Researcher: The binder covers a largely helical surface of an HPt domain-containing protein from Pichia kudriavzevii, where hydrophobic side chains lie among charged and polar ones.

The target is: MSVTQETLENSKLINWTIFQEILLMDEDEEGFAFSLIETFVEQAKDTFTKIEELLGDNNGDTEDNLRQLSQLGHYLKGSAAALGLQMVQNECERIQNYGKKESVAYEDDPLVANANTPQDWLRCCSSAFQQAKIYFEESRQLLSGYFRAPL

The starting design, a 68-residue minibinder, is: MERSVIIVKFSDRRKRRLFARFISILQDLDRRDDGDIDPFFARFGDKGIVLVVVPAEKKDEVLRLLRQ

Co-folded model of the target and the binder:
């Protein structure tokens, strides 16, 4: 399927206002936008591995694991926001907030509304993380199509 | 709320200390300003790249701090 600028402008995955600022830099430096996205894809995959390890750490300190999940969520949220990957950004913000046991913006989700124990918050993080991975893959495929090159 | 992007390029590795100071300033701002800024650190060739998304009304203030 052909991915054009119009496709990106209309996609829920992309904040076009932010993303177009990065594309404009290609006028001065060929390959700039693609290279930044490659960096993000690599960093995100490394961070996903760390998140998976924390979520699967059944013998660890759950409170400390939630704190680390919040830090990793914050990191990915910032990186995604800077590139205009808004659906990834939103799910990473959920991970950040759930790792801090914060629910105010998400109380219409029964999983979040009923979260009480540290294990409940880990489940919230896990749910947001699965959704973040889905949006990440969709964004990666969309941008690979746009640049006509593998990400 | 309207957002704006600041892109800063460090053209060689000889300015590594300036790049590190820039990162430190942004991390401090991220902590102090309720997390309204979103930094991303990358490389492009031999250049260090920093992207920062800020509320549009804070752009001049952030640029001023980064010029120091």
């Amino acid at each position: 399927m052909s991915v054009t600028q119009e496709t990106l402008e209309n996609s829920k995955l992309i904040n076009w206002t932010i993303f177009q600022e990065i594309l404009l830099m290609d006028e001065d430096e060929e390959g700039f936008a693609f290279s930044l996205i490659e960096t993000f894809v690599e960093q995100a995959k490394d961070t996903f591995t760390k998140i998976e390890e924390l979520l699967g750490d059944n013998n660890g300190d759950t409170e400390d694991n939630l704190r680390q999940l919040s830090q990793l969520g914050h990191y990915l949220k910032g990186s995604a926001a800077a590139l205009g990957l808004q659906m990834v950004q939103n799910e990473c913000e959920r991970i950040q907030n759930y790792g801090k046991k914060e629910s105010v913006a998400y109380e219409d989700d029964p999983l979040v509304a009923n979260a009480n124990t540290p294990q409940d918050w880990l489940r919230c993080c896990s749910s947001a993380f699965q959704q973040a991975k889905i949006y990440f893959e969709e964004s990666r495929q969309l941008l690979s199509g746009y640049f006509r090159a593998p990400l | 709320m309207e957002r704006s992007v600041i892109i800063v390029k460090f053209s060689d590795r000889r300015k590594r200390r300036l790049f590190a100071r820039f990162i430190s300033i942004l991390q401090d701002l991220d902590r102090r300003d309720d997390g309204d800024i979103d930094p991303f650190f990358a490389r492009f060739g031999d250049k260090g790249i920093v992207l920062v998304v800020v509320p549009a009304e804070k752009k001049d203030e952030v640029l001023r701090l980064l010029r120091q």

How do they meet?

Modeller: Every structure and binding effect here is computed, not measured. The binder lays its strands across the target's helices. Binder F40 sits among target L36, T39, F40, S79, A82 and L83, while binder V5, I7, I49, L51 and V53 together cover target I18, E21, I22, M25, F32, L36 and A82. Binder K9 and K47 form salt bridges with target E29, and binder D38 with target K77.

Researcher: What happens with F44->P in the binder's second strand and I49->R in its third?

Modeller: This mutant is predicted to bind worse. Binder F44 originally touches target E29, G31, F32 and S35, and I49 meets target F32 and L36, but the mutant cannot be placed reliably. Proline may disrupt the strand, or arginine may bring charge into a hydrophobic patch. The start remains the working design.

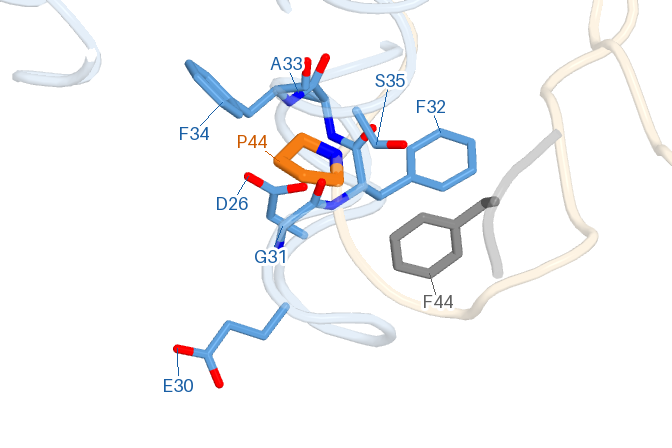
F44->P overlaid on the earlier pose near target G31, F32 and S35, with old side chains gray, new ones orange and target residues blue. Only one of the repeated predictions is pictured each time, with dashes for its possible hydrogen bonds; a bond that most other predictions lack is treated as absent in the text.

Researcher: And F44->Y alone?

Modeller: It is predicted to boost binding and joins the working design. Tyrosine keeps the ring and adds a hydroxyl, which may suit this partly polar edge. Yet of phenylalanine's target neighbors it retains only S35, so the contacts do not explain the gain.

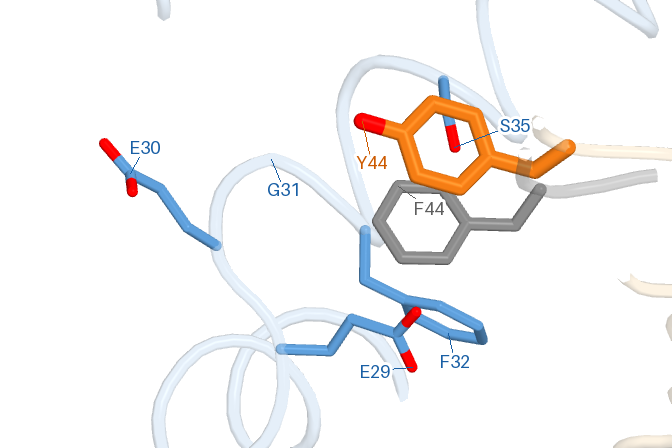
F44->Y beside target E29, F32 and S35.

Researcher: What about P39->H in the second strand with V53->L in the third?

Modeller: The pair outperforms in silico, and both carry forward. Like proline, histidine only grazes target G78, S79 and A82. Leucine keeps valine's contacts with target I18 and A82 and also reaches A81, plausibly filling that hydrophobic patch better, though its effect is not isolated. Binder S4 and the backbone of V5 also gain hydrogen bonds to target E21.

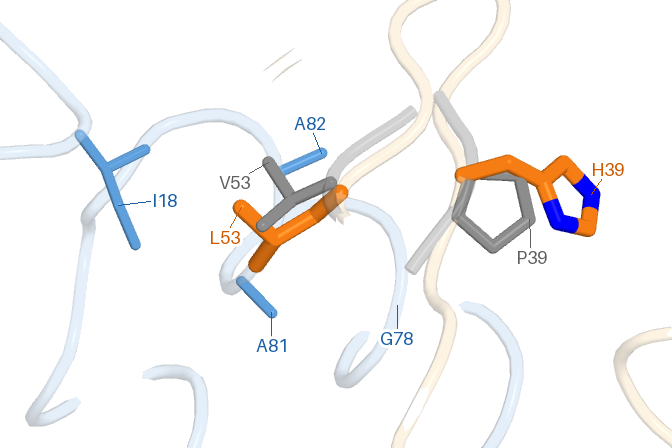
V53->L and P39->H with target I18, G78, A81 and A82.

Researcher: How does R3->M in the first strand fare?

Modeller: It is about level by the score and is not kept. Arginine only brushes target E21, A81 and Q89, and methionine finds no lasting partner. Binder S4 loses its hydrogen bond to target E21, suggesting that neither this bond nor the arginine contributes much.

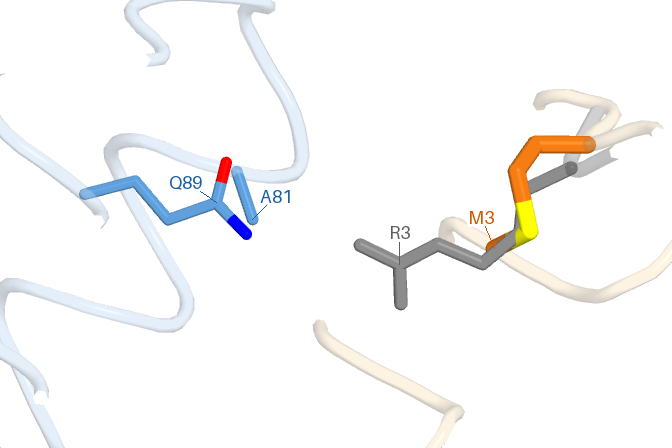
R3->M with target A81 and Q89.

Researcher: Take G45->D, in a loop, with L53->T.

Modeller: That is computed to be strongly unfavorable. Aspartate loses glycine's faint contact with target S35. Threonine holds target I18 but gives up A81 and A82, and the hydrogen bonds from binder S4 and V5 to target E21 disappear. A small polar residue probably covers leucine's patch poorly, although the loop substitution may also hurt.

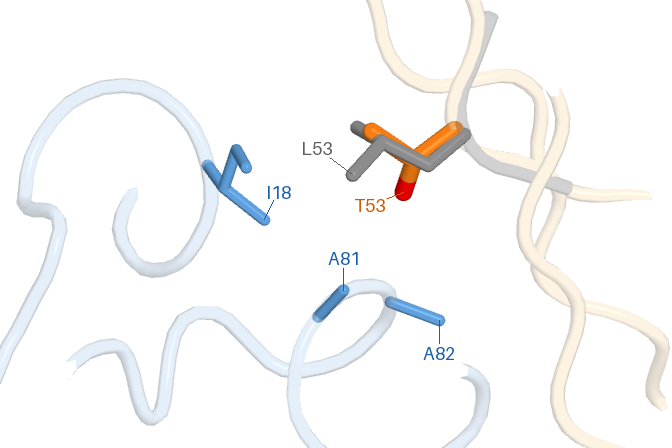
L53->T with target I18, A81 and A82.

Researcher: What comes of S4->N, V5->T, Y44->D and L51->I, spread over the strands?

Modeller: Predicted binding is essentially unchanged, so the working design stays. There, binder Y44 now lies along target E29 through F32 and hydrogen-bonds to the E30 backbone; aspartate loses all of that. Binder N4 and T5 lack the hydrogen bonds to target E21, and I51 keeps target I22, L36 and A82 but misses L83. A new backbone hydrogen bond between binder H39 and target S79 might compensate. Tyrosine appears dispensable in this combination.

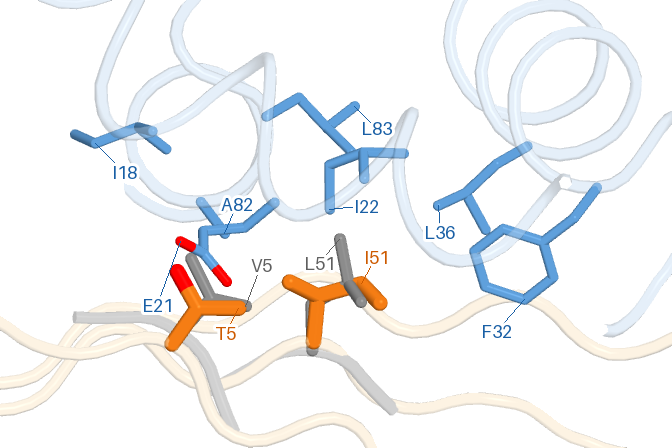
L51->I and V5->T with target I18, E21, I22, L36, A82 and L83.

Researcher: Suppose the substitutions are Y44->K and L53->Y.

Modeller: They are predicted to diminish binding sharply. Lysine trades the ring's contacts along target E29 through F32 for a glancing one with S35. Binder Y53 retains target I18 and A81 but loses A82, and binder V5 leaves target E21. The ring at 53 may be too bulky, though the two effects cannot be separated.

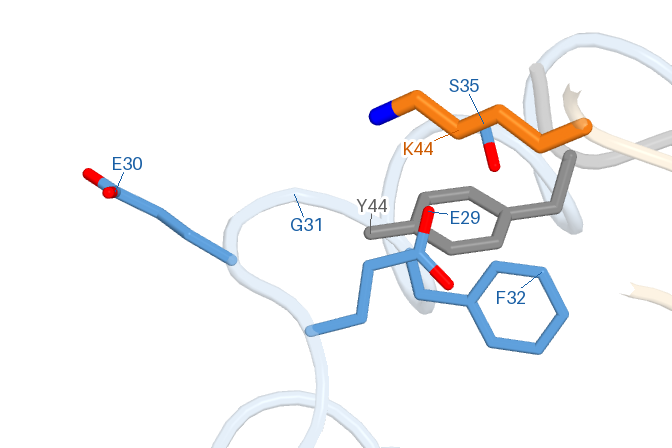
Y44->K with target E29, E30, F32 and S35.

Researcher: And V5->S, I7->V, F40->T and Y44->E across the first two strands?

Modeller: This mutant is far inferior by the score, with no dependable binding position. Smaller side chains replace those meeting target E21, M25 and F32, as well as the ring lodged among target L36, F40 and L83. Glutamate also replaces a residue that lies beside acidic target E29 and E30. Lost hydrophobic surface and charge repulsion are both plausible causes.

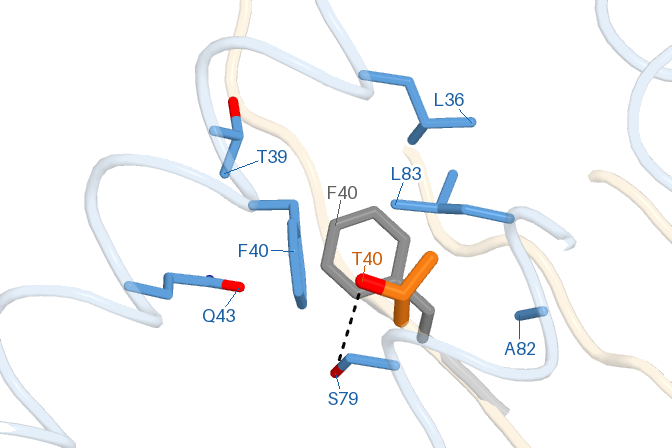
F40->T with target L36, T39, F40, S79 and L83.

Researcher: How about F40->L with L53->K?

Modeller: It underperforms badly in silico, and its placement on the target is uncertain. Leucine is hydrophobic but may not fill the space that phenylalanine occupies between target L36 and L83. Lysine brings charge to the position that covers target I18, A81 and A82. Either could be responsible.

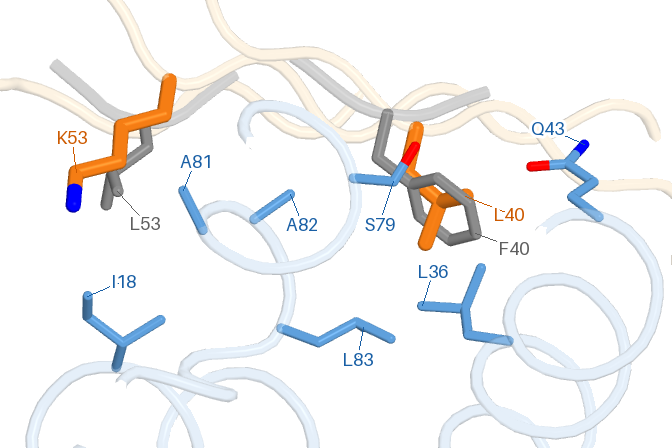
F40->L and L53->K with target I18, L36, A81, A82 and L83.

Researcher: What do F40->Y, F41->M, L51->H and L53->M do in the second and third strands?

Modeller: The mutant is predicted to bind much worse, and the binder shifts. Its Y40 has no stable target contact, and M41 loses the backbone hydrogen bond to target Q43. H51 hydrogen-bonds to the backbone of target A82 but abandons L36 and L83, while M53 only skims target I18. The pocket around binder F40 may not accept an added hydroxyl, though the other substitutions could also drive the shift.

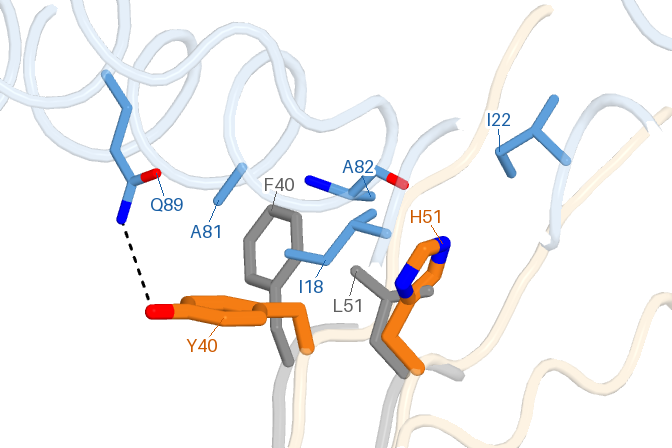
F40->Y and L51->H near target I18, I22 and A82, with the old binder overlaid on the new pose.

Researcher: Consider V5->L in the first strand with H39->Y.

Modeller: The combination is computed to be favorable and becomes the working design. Leucine loses valine's backbone hydrogen bond to target E21 but still touches that residue and extends to I22. Tyrosine, like histidine, makes only marginal contact with target G78, S79 and A82. Added hydrophobic reach at position 5 is a plausible explanation, but neither substitution is seen alone.

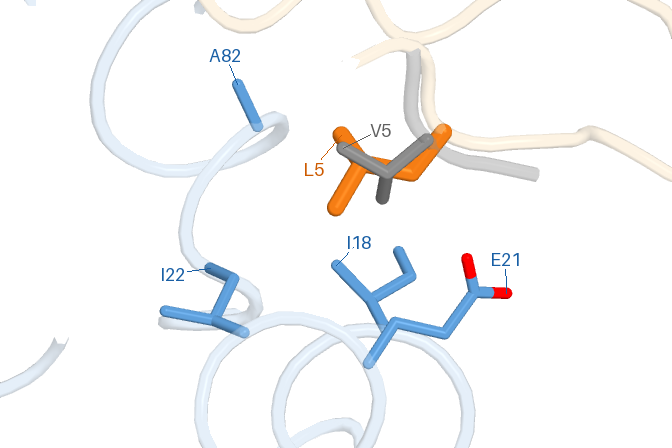
V5->L with target I18, E21, I22 and A82.

Researcher: What is the result of K9->Y, Y39->T, F40->H and A42->N?

Modeller: It is predicted to diminish binding greatly, and no trustworthy complex emerges. Tyrosine cannot make binder K9's salt bridge with target E29. More polar residues replace binder F40 and A42, which both meet target L36 and T39, and burying them may be costly. Position 39 has little contact to lose.

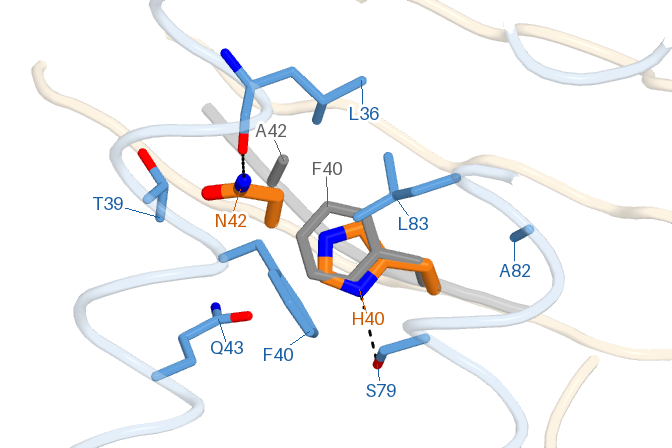
F40->H and A42->N with target L36, T39, F40 and L83.

Researcher: And I7->V, Y39->Q, A42->S and Y44->H?

Modeller: That mutant is markedly inferior by the score. Binder V7 still meets target M25, Q39 gains a backbone hydrogen bond with target S79, and S42 hydrogen-bonds to target T39. However, S42 loses target L36, H44 has no persistent partner, and binder L5 and L51 lose target I22 and A82, respectively. The new hydrogen bonds apparently do not repay the lost packing.

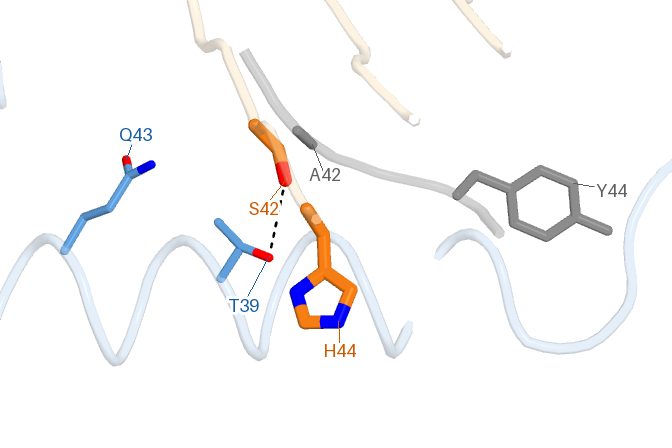
Y44->H and A42->S with target T39 and Q43, the old binder overlaid on the new pose.

Researcher: What does L53->I do by itself?

Modeller: It is predicted to bind worse. In this working design, leucine touches target I18 and A81. Isoleucine keeps I18 but exchanges A81 for A82, and binder L5 loses target I22. The two side chains are isomers, so shape probably matters here: branching next to the backbone may fit less well.

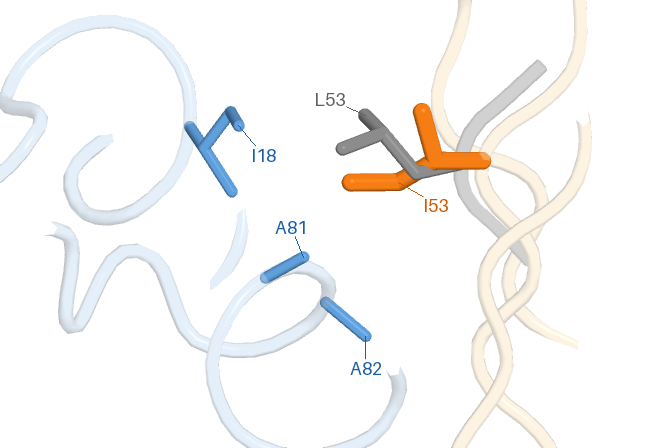
L53->I with target I18, A81 and A82.

Researcher: How does I7->L with Y44->K compare?

Modeller: It underperforms in silico. Leucine keeps target M25 and adds F32, but lysine forms no regular contact where tyrosine lies along target E29 through F32. Binder A42 and L51 also lose target L36 and L83, respectively. Lysine seems to gain nothing from the nearby glutamates, although its share of the decline is unknown.

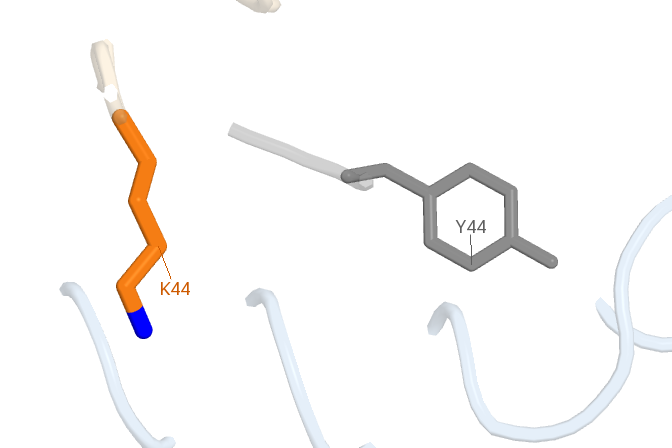
Y44->K, with the old binder overlaid on the new pose and no target residue near enough to draw.

Researcher: What about L5->P with D38->H, in the first and second strands?

Modeller: This pair is computed to be unfavorable. Proline keeps target E21 but loses I22, and it lacks the backbone NH that strands use for pairing. Histidine preserves aspartate's contacts with target G78 and A81 but not its salt bridge to K77. Either loss could account for the drop.

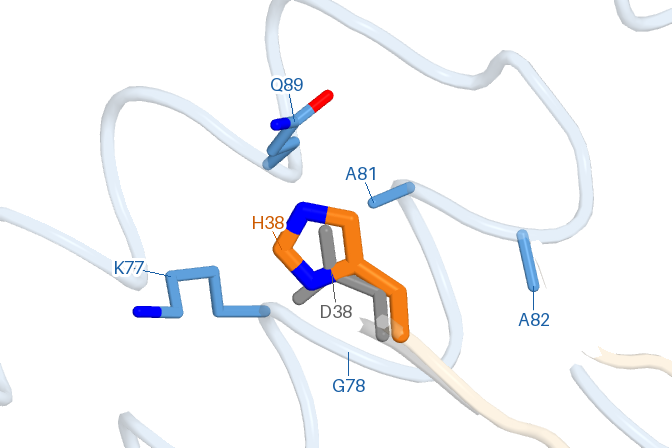
D38->H with target K77, G78 and A81.

Researcher: And S4->T, Y39->P, K47->R and I49->V?

Modeller: This mutant is superior by the score, and all its substitutions are kept. Binder K47 no longer holds the target in the preceding design, whereas arginine lies against target E29 and forms a salt bridge. Valine preserves isoleucine's contacts with target F32 and L36. Position 4 stays free of the target, and the restored P39 remains peripheral. Binder L5, K9 and D30 gain contact with target A82, F32 and H74, respectively. The salt bridge may help, but no substitution is isolated.

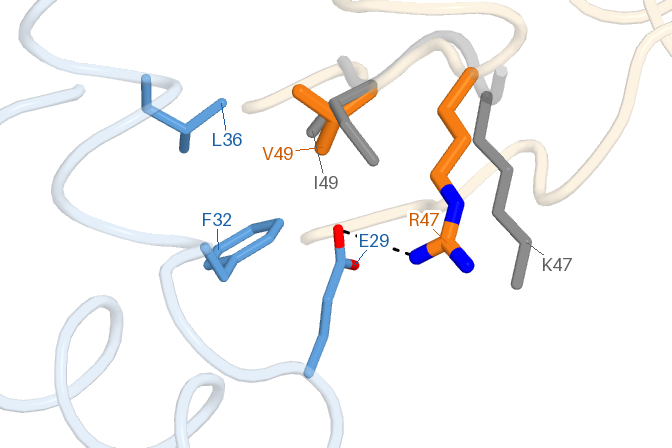
I49->V and K47->R with target E29, F32 and L36.

Researcher: Which design comes out best overall?

Modeller: That last mutant is predicted to bind far better than the start, with a confidently modelled interface. It carries S4->T, V5->L, F44->Y, K47->R, I49->V and V53->L.

Its sequence is: MERTLIIVKFSDRRKRRLFARFISILQDLDRRDDGDIDPFFARYGDRGVVLVLVPAEKKDEVLRLLRQ

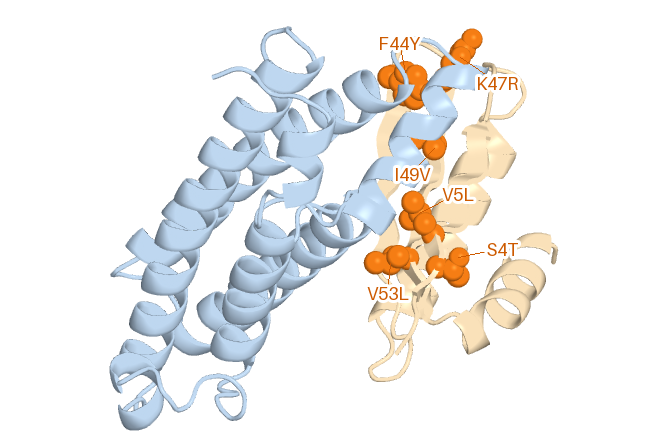
The final complex, with the target pale blue, the binder pale orange and side chains that differ from the start as orange spheres.

Researcher: So what does this target want from a binder?

Modeller: The predictions favor a hydrophobic strand face. Phenylalanine at binder position 40 sits against target L36, F40 and L83; every mutant replacing it fares far worse, though always alongside other substitutions. Leucines at binder 5, 51 and 53 cover target I18, I22, A81 and A82, with aliphatic residues at 7 and 49 meeting target M25, F32 and L36, and a small alanine at 42 against target T39.

Around that core, they favor positive residues at binder 9 and 47 for target E29, aspartates at 30 and 38 for target H74 and K77, and tyrosine over phenylalanine at 44. Binder positions 3, 4 and 39 appear tolerant. The predictions argue against isoleucine at 53 and, less directly, against polar or bulky replacements in the core and proline at 5 or 44.